Designing an antibody Fv against a Spirochaetota nucleotidyltransferase

The site on this nucleotidyltransferase, from an unclassified member of the Spirochaetota, mixes acidic and basic side chains with hydrophobic ones. A binder has to cover nonpolar surface while accommodating nearby charges of both signs, which are costly to remove from water without a partner.

The target sequence, which may be one domain of the protein, is: MNQEIVNTLRSSKKYMQDTYNITKLGVFGSFARGDERADSDVDILVEFALTPGMKEFFGVEEYIENLLKRKIDLVREKGIRPELKENILSEVIFI

The starting heavy-chain and light-chain variable domains are: VH: QVQLQQSGAELMKPGASVKISCKATGYIFADYYMAWVKQRPGHGLEWIGEIIAYFGIINYNEKFKGKATFTADTSSNTAYMQLSSLTSEDSAVYYCARDLRGRPILAYWGQGTTLTVSS VL: DIQMTQTTSSLSASLGDRVTISCRASQDDDYYINWYQQKPDGTVKLLIYYTSRLESGVPSRFSGSGSGTDYSLTISNLEQEDIATYFCQQSDVLPVTFGGGTKLEIK

Predicted structure:
């Protein structure tokens, strides 16, 4: 796993919970496996306490992109394609 | 820096089969869906389906089951679409596009491959 | 299948104009709509995802909005490079479906 990305997200988790009402935050894909390229997008799994509005969803996406200086792919756990769900959840590193 | 390079234009007879390739660079090929999209004049864009090599999963649009077959070669980072039993209705430009694992978002597209089927 | 309709197939406007391209979904649902630009040479780019989120590197003169069945793409200061065909796409259910496209020309 990419420890720098994970540590950076952990340092900001409380803020994101308070500001955007998230209940889960995780990294999956290449940054979780540790085989990312220098220009790889970061795959982020998220859940919210209540169904998010566009402000909350885009707000957390923009916040994490600014925090990591990388494009991210922000995915709600309920938004994972059913055929991929077990595989993605097996690799996720929860923050 | 993500690039999708498709194979060149094809001229085919009715009843034949053709295989179109899409070579990916600039990302981890197997981790994302590769989508295939058909564009005919007057018919807009039609999603044919997509393949993700890491999980070995293929989603076909029901309209194209039996017409299109997807494969992927992770050693060459190349996706393939085979079209069988060609008719004039298959004449179109075909695009590959990288899709995400959540909601479909086709962020990067190949240059397109023109297929002409003529009797 | 969800049908996406762009009733305007072509549109002419002048440089500097504000242009709005409409897209309608066949069902009243909360869709996340993407917008694509296809240049005359066939090159396709993502402009907008999740209805209103601007893709990286896309000029800020592009914006998206909408909800329910009605969605739009707005170009606030039309430039020569914006000559293209614009497609909406629903991303909520498979199969993925696109609008029929709106061709934008500079008069």
């Amino acid at each position: 796993m990419n420890q720098e990305i994970v540590n950076t997200l952990r340092s900001s988790k409380k803020y994101m919970q308070d500001t955007y009402n998230i209940t889960k935050l995780g990294v999956f894909g290449s940054f979780a496996r540790g085989d990312e390229r220098a220009d790889s997008d970061v795959d982020i799994l998220v859940e919210f306490a209540l169904t998010p509005g566009m402000k909350e969803f885009f707000g957390v996406e923009e916040y994490i992109e600014n925090l990591l200086k990388r494009k991210i792919d922000l995915v709600r756990e309920k938004g994972i394609r059913p055929e991929l769900k077990e595989n993605i959840l097996s690799e996720v590193i929860f923050i | 820096q993500v690039q999708l390079q498709q194979s060149g234009a094809e001229l085919m007879k009715p009843g034949a089969s053709v295989k179109i390739s899409c070579k990916a660079t600039g990302y981890i090929f197997a981790d994302y869906y590769m989508a295939w999209v058909k564009q005919r004049p007057g018919h807009g864009l039609e999603w044919i389906g997509e393949i993700i090599a890491y999980f070995g999963i293929i989603n076909y649009n029901e309209k194209f089951k039996g017409k299109a077959t997807f494969t992927a070669d992770t050693s060459s980072n190349t996706a393939y679409m085979q079209l069988s039993s060609l008719t004039s209705e298959d004449s179109a430009v075909y695009y590959c596009a990288r899709d995400l694992r959540g909601r479909p978002i086709l962020a990067y597209w190949g240059q397109g491959t023109t297929l002409t089927v003529s009797s | 299948d969800i049908q996406m309709t762009q009733t305007t197939s072509s549109l002419s406007a002048s440089l500097g104009d504000r242009v709005t391209i409409s897209c309608r979904a066949s069902q009243d649902d909360d869709y996340y709509i993407n917008w694509y630009q296809q240049k005359p040479d066939g090159t396709v780019k993502l402009l907008i995802y999740y209805t209103s989120r601007l893709e990286s590197g896309v000029p800020s003169r592009f914006s998206g909005s909408g909800s329910g069945t009605d969605y739009s793409l707005t170009i606030s200061n039309l430039e020569q490079e914006d000559i293209a065909t614009y497609f909406c796409q629903q991303s909520d259910v498979l199969p993925v479906t696109f609008g029929g496209g709106t061709k934008l020309e500079i008069k």

Numbering runs sequentially along each chain and follows no antibody scheme. Every structure and binding outcome here comes from computation, not experiment. Each variant is made from, and compared with, the best design so far, called the template.

1. The predicted affinity conferred by heavy-chain Y54Q, in CDR-H2, roughly equals that of the template. The tyrosine only grazes target R33 and E91, and the glutamine grazes R33 alone, so there seems to be little to lose or gain. The starting design remains the template.

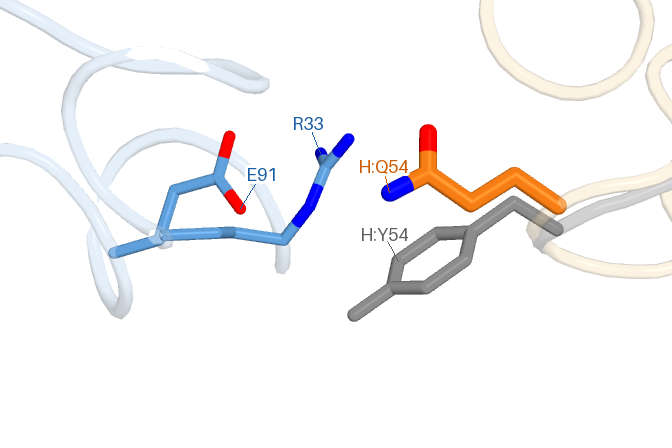
Heavy-chain Y54Q is shown with the old side chain in gray, the new one in orange, and target R33 and E91 in blue. These views use one predicted model apiece and draw its polar contacts as dashes; some don't hold up in repeat predictions, and the text doesn't count them.

2. The variant with heavy-chain Y54R and light-chain D92S, modelled in complex with the target, is seemingly a stronger binder. The new arginine lies against target R33 despite their shared charge, while light-chain position 92, in CDR-L3, has no lasting contact before or after. Heavy-chain R101 loses its salt bridge to target E91, and light-chain T51 leaves target M54. These contacts do not clearly explain the gain, and neither replacement is isolated. Both enter the template.

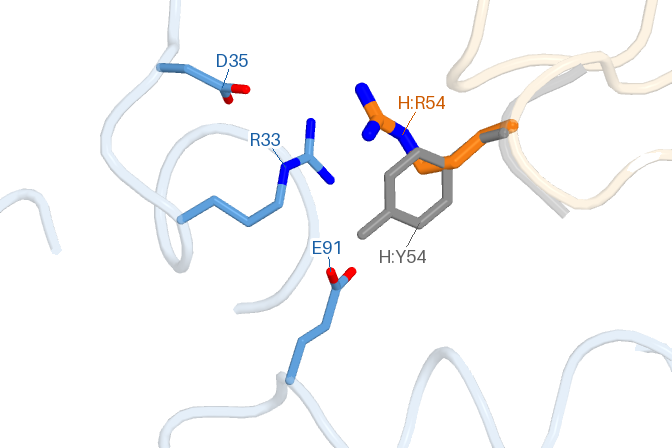
Heavy-chain Y54R is shown with target R33, D35 and E91.

3. Following heavy-chain R54Y and Y108R, predicted binding is reduced. The restored tyrosine gives up the arginine's contact with target R33, and position 108, in CDR-H3, loses its hydrogen bond to target K71. Neither new residue finds a steady partner, so either loss could be responsible. The template is unchanged.

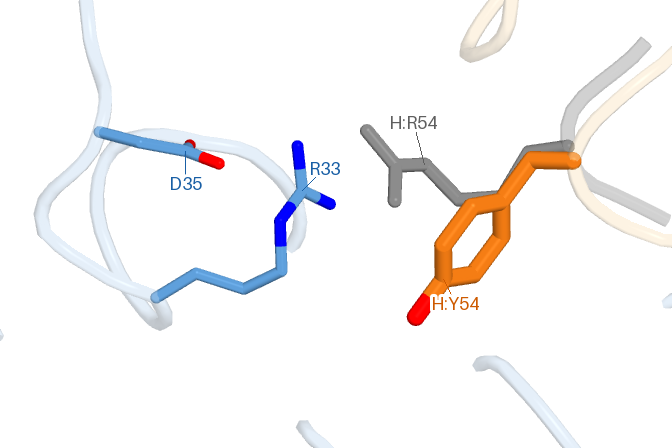
Heavy-chain R54Y is shown with target R33 and D35.

4. All told, the heavy-chain G102P variant is predicted to bind far more weakly. The CDR-H3 glycine makes a backbone hydrogen bond to target R81, whereas the proline variant cannot be placed reliably on the target. Proline restricts the backbone and lacks an amide hydrogen, so it may exclude a loop shape that glycine allows. Glycine stays.

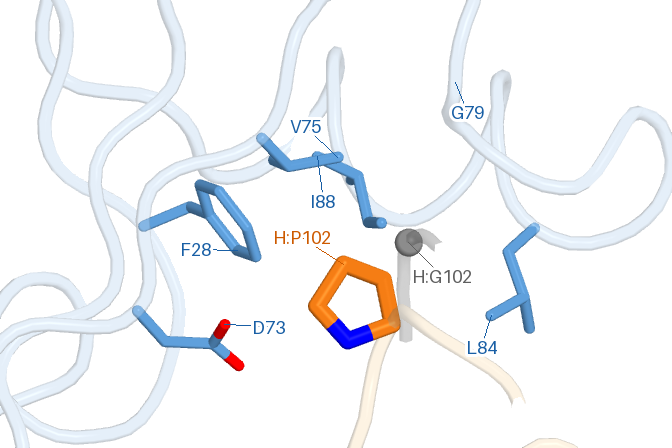
Heavy-chain G102P is shown with target F28, D73, V75, G79, L84 and I88.

5. The computed affinity conferred by heavy-chain I52V with light-chain R53K trails that of the template. In CDR-L2, the arginine rests against target F58 and E62 and forms salt bridges with target E61 and E62. Lysine keeps only the F58 contact, which suggests that charge alone cannot substitute for the broad guanidinium group. The heavy-chain valine also loses a faint contact with target L84 and may share the cost. Neither is kept.

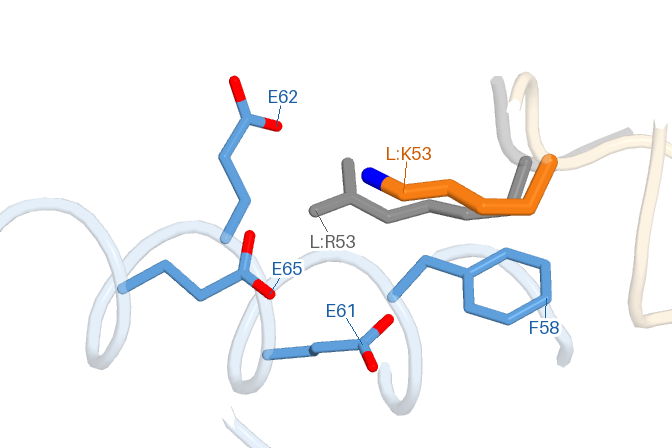
Light-chain R53K is shown with target F58, E61, E62 and E65.

6. Modelled on the target, the variant with heavy-chain E50W and light-chain S52D appears to be a weaker binder. Tryptophan lies against target R81 but gives up the glutamate's salt bridge to it, plausibly a poor exchange. Light-chain position 52 merely shifts a glancing contact from target F58 to M54. Heavy-chain N59 also loses its hydrogen bond to target E83, and heavy-chain R101 its contact with target L84. The pair is dropped.

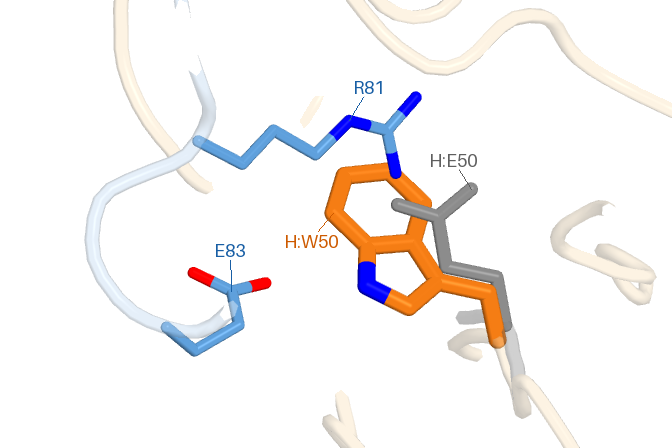
Heavy-chain E50W is shown with target R81 and E83.

7. With heavy-chain Y32A and F55V, modelled binding is reduced. The CDR-H2 phenylalanine covers target L84 and N87, while the smaller valine reaches only N87. In CDR-H1, alanine removes the tyrosine's marginal contacts with target D41, D43 and D73. Reduced hydrophobic cover on target L84 is a plausible cause, although the two effects cannot be separated. The template stands.

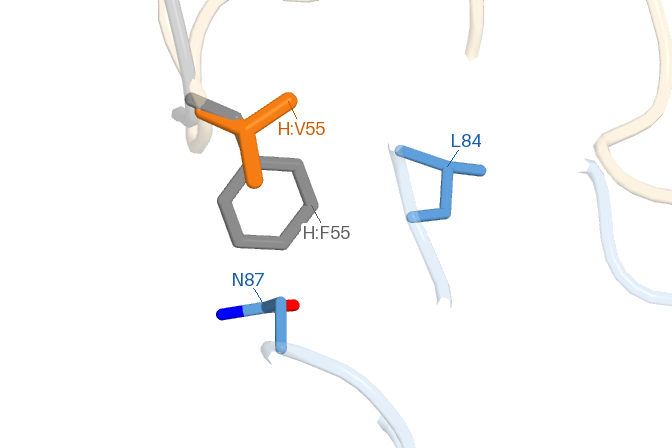
Heavy-chain F55V is shown with target L84 and N87.

8. On balance, the heavy-chain I28T variant is expected to bind about as well as the template. This CDR-H1 position skims target S30, D35 and E36 as isoleucine, and S30, R37 and S40 as threonine, apparently trading one loose fit for another. Heavy-chain R101 gains a backbone hydrogen bond to target R81 without evident benefit. Isoleucine is retained.

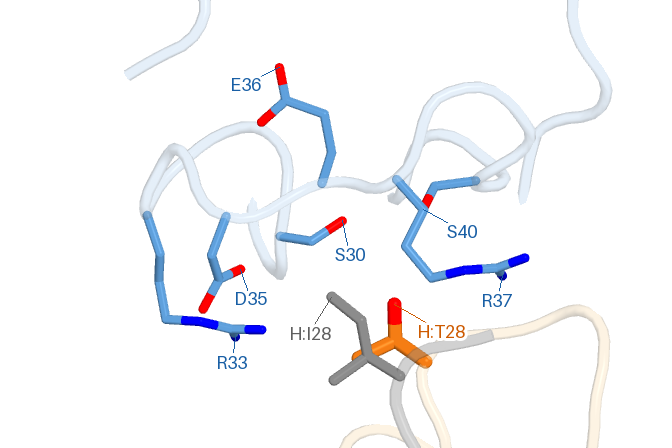
Heavy-chain I28T is shown with target S30, R33, D35, E36, R37 and S40.

9. The predicted affinity conferred by heavy-chain A107D exceeds that of the template. Neither residue at this CDR-H3 position holds a steady contact with the target, so direct contacts do not explain the result. An effect on loop shape or longer-range electrostatics is possible. The aspartate is carried forward.

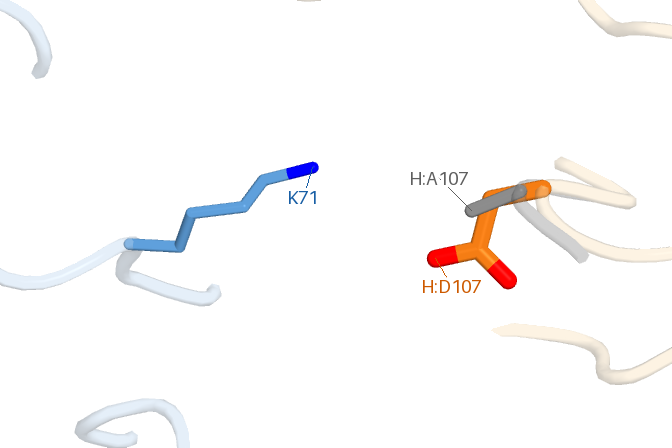
Heavy-chain A107D is shown with target K71.

10. In the modelled complex, the variant with heavy-chain F55Y and L100H seems a stronger binder. Tyrosine preserves the ring's contacts with target L84 and N87. Histidine, in CDR-H3, keeps the backbone hydrogen bond to target R81 and now also lies against target D73 and hydrogen-bonds to it, as a leucine side chain cannot. Heavy-chain R101 loses its salt bridge to D73 and settles against target F28, close to target R33. The histidine's bond is an appealing explanation, but the gain belongs to the pair, and both join the template.

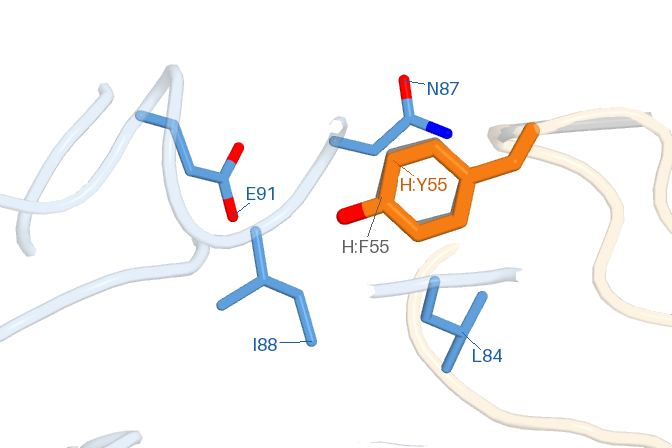
Heavy-chain F55Y is shown with target L84, N87, I88 and E91.

11. Following heavy-chain R101P, predicted binding is enhanced. The arginine contacts target F28, L84 and I88, with a salt bridge to D43 and a backbone hydrogen bond to R81, but sits near the like charge of target R33. Proline only brushes target G79, I80, R81 and L84, and heavy-chain H100 and G102 lose their backbone bonds to R81. In exchange, heavy-chain H100 hydrogen-bonds to target D43, heavy-chain Y55 reaches target I88, and heavy-chain I57 reaches target L84. Relieved repulsion and a stiffer loop with better-seated neighbours may outweigh the losses. Proline is adopted.

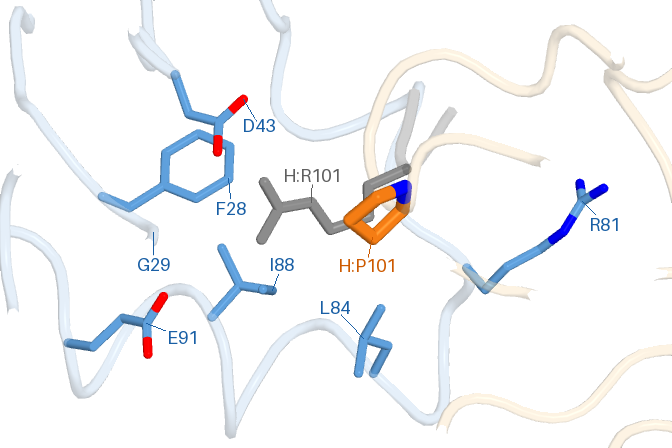
Heavy-chain R101P is shown with target F28, G29, D43, R81, L84, I88 and E91.

12. All told, the variant with heavy-chain D31I and G102S is predicted to bind far more weakly. In the template, the CDR-H1 aspartate forms a salt bridge with target R33, and the glycine lightly touches target V75, R76, G79 and I80. The variant yields no trustworthy binding geometry, so its contacts are unknown. Removing the charge pair, disturbing the loop, or both could be the cause. Neither replacement is kept.

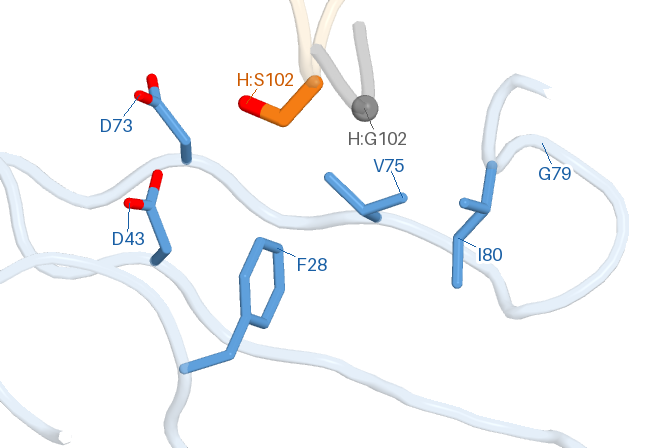
Heavy-chain G102S is shown with target F28, D43, D73, V75, G79 and I80.

13. The computed affinity conferred by heavy-chain D99T with light-chain D30T about equals that of the template. The first removes a CDR-H3 salt bridge to target R81, the second a faint CDR-L1 contact with target K78, and neither threonine engages the target. Light-chain S91 loses its backbone hydrogen bond to R81, and heavy-chain E50 comes near the like charge of target E83. The lost salt bridge may be worth little, unless the light-chain replacement compensates. The template is unchanged.

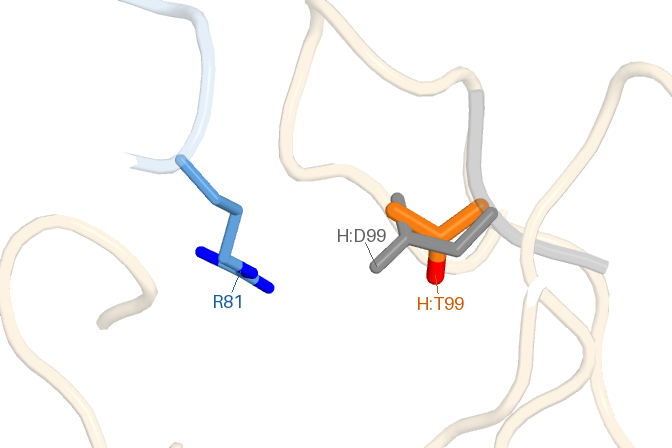
Heavy-chain D99T is shown with target R81.

14. The heavy-chain D99L variant, modelled with the target, is seemingly a stronger binder. Leucine exchanges the salt bridge for a slight touch on target R81. Light-chain S91 gains a hydrogen bond to R81 and heavy-chain R103 gains one to the backbone of target L74, while light-chain R53 loses its salt bridge to target E61. Since the threonine variant also removes the charge without a gain, leucine's nonpolar bulk may help to seat the loop. Leucine enters the template.

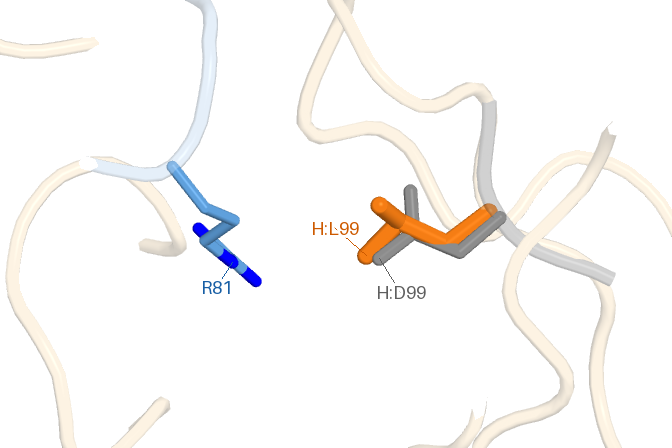
Heavy-chain D99L is shown with target R81.

15. Following heavy-chain Y55N and I57G, predicted binding is greatly reduced. The tyrosine spans target L84, N87 and I88 and hydrogen-bonds to E91. Asparagine keeps L84 and N87, bonding to the latter, but reaches neither I88 nor E91, and glycine gives up the isoleucine's contacts with target E83 and L84. The two hydrogen bonds gained in variant 14 also disappear. Heavy-chain Y33 now bonds to target E83, and heavy-chain I52 and P101 close on target L84, but this apparently cannot replace two large side chains. The pair is rejected.

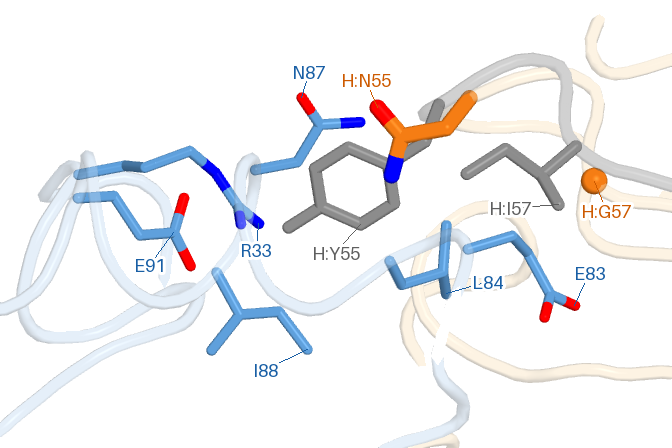
Heavy-chain Y55N and I57G are shown with target R33, E83, L84, N87, I88 and E91.

16. Overall, the variant with heavy-chain P101Q and light-chain L94R is expected to bind more weakly. Glutamine sits against target L84 and I88, where proline makes only light contacts. In CDR-L3, arginine keeps the leucine's contact with target R81 and adds a salt bridge to target E83, but brings a like charge beside R81. Heavy-chain Y55 loses target I88 and E91, and heavy-chain I57 loses target L84. Those losses and the repulsion may outweigh the gains, which include bonds from heavy-chain Y33 to target E83 and light-chain R53 to target E61. Neither is carried forward.

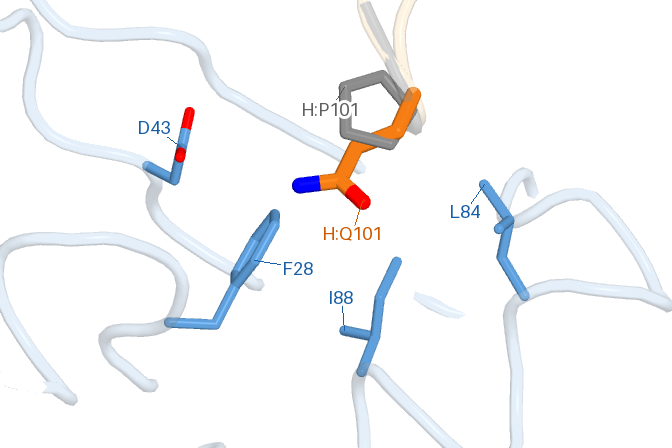
Heavy-chain P101Q is shown with target F28, D43, L84 and I88.

17. The predicted affinity conferred by light-chain Y32N roughly matches that of the template. The CDR-L1 tyrosine only skirts target R76, K78 and G79, and asparagine makes no lasting contact. The hydrogen bonds gained in variant 14 vanish again, suggesting that they are not decisive in themselves. Tyrosine stays.

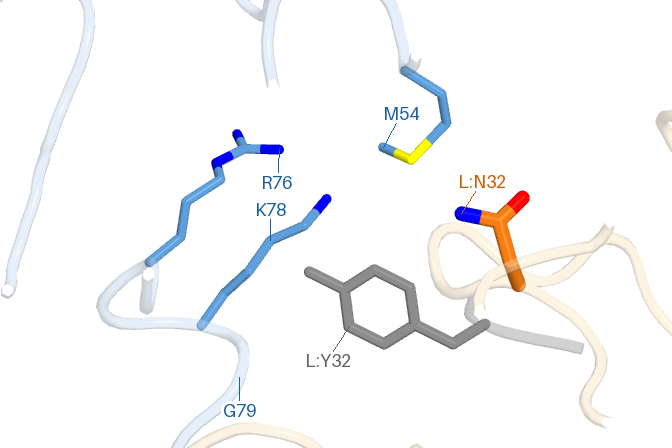
Light-chain Y32N is shown with target M54, R76, K78 and G79.

18. Modelled in complex, the heavy-chain G102T variant appears to be a far weaker binder. Threonine presses against target F28, V75, I80 and I88, where glycine hardly meets the surface. Light-chain D30, Y32 and R53 gain contacts with target R76, M54 and E61, respectively, but heavy-chain D31 and R54 both lose target R33. The added bulk may shift the whole Fv, so that the new contacts accompany a poorer fit. Glycine is retained.

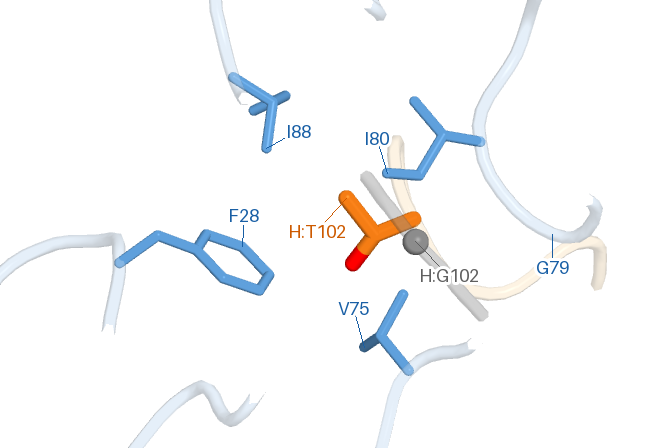
Heavy-chain G102T is shown with target F28, V75, G79, I80 and I88.

The best design overall is variant 14, carrying heavy-chain Y54R, F55Y, D99L, L100H, R101P and A107D with light-chain D92S. It is predicted to bind far more strongly than the starting design, and its interface is modelled with confidence.

Its sequence is: VH: QVQLQQSGAELMKPGASVKISCKATGYIFADYYMAWVKQRPGHGLEWIGEIIARYGIINYNEKFKGKATFTADTSSNTAYMQLSSLTSEDSAVYYCARLHPGRPILDYWGQGTTLTVSS VL: DIQMTQTTSSLSASLGDRVTISCRASQDDDYYINWYQQKPDGTVKLLIYYTSRLESGVPSRFSGSGSGTDYSLTISNLEQEDIATYFCQQSSVLPVTFGGGTKLEIK

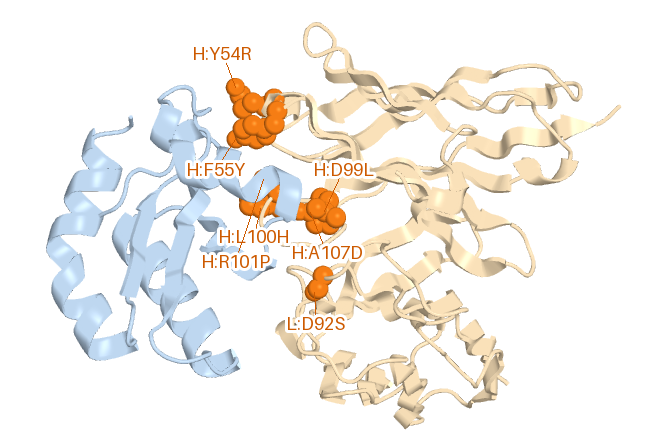
The whole final complex is shown with the target in pale blue, the binder in pale orange, and side chains that differ from the start as orange spheres.

The predictions favor surrounding target R81 with a mixed set of partners: an acid at heavy-chain 50, packing from heavy-chain Y33 and light-chain L94, and hydrogen bonds from light-chain S91. At heavy-chain 99, leucine is preferred to a second acid. Along the target helix from E83 to E91, they favor an aromatic ring at heavy-chain 55 and a bulky hydrophobe at 57, with heavy-chain N59 bonding to target E83. In CDR-H3, the favored arrangement is histidine at heavy-chain 100 facing target D43 and D73, proline at 101, glycine at 102, and arginine at 103 pairing with target E61.

Elsewhere, the favored design holds target R33 with heavy-chain D31 and R54. It covers target F58 with light-chain Y49, Y50 and R53, the arginine also pairing with target E62. Heavy-chain D107 helps without a direct contact.

The support is firmest for heavy-chain 99, 101, 102 and 107, where single replacements change the outcome, while the other preferences rest on paired replacements or modelled contacts. Above all, the predictions argue against replacing heavy-chain G102 or shrinking heavy-chain 55 and 57 together. More tentatively, they disfavor removing the acids at heavy-chain 31 and 50, using lysine at light-chain 53, and placing a positive charge beside target R81.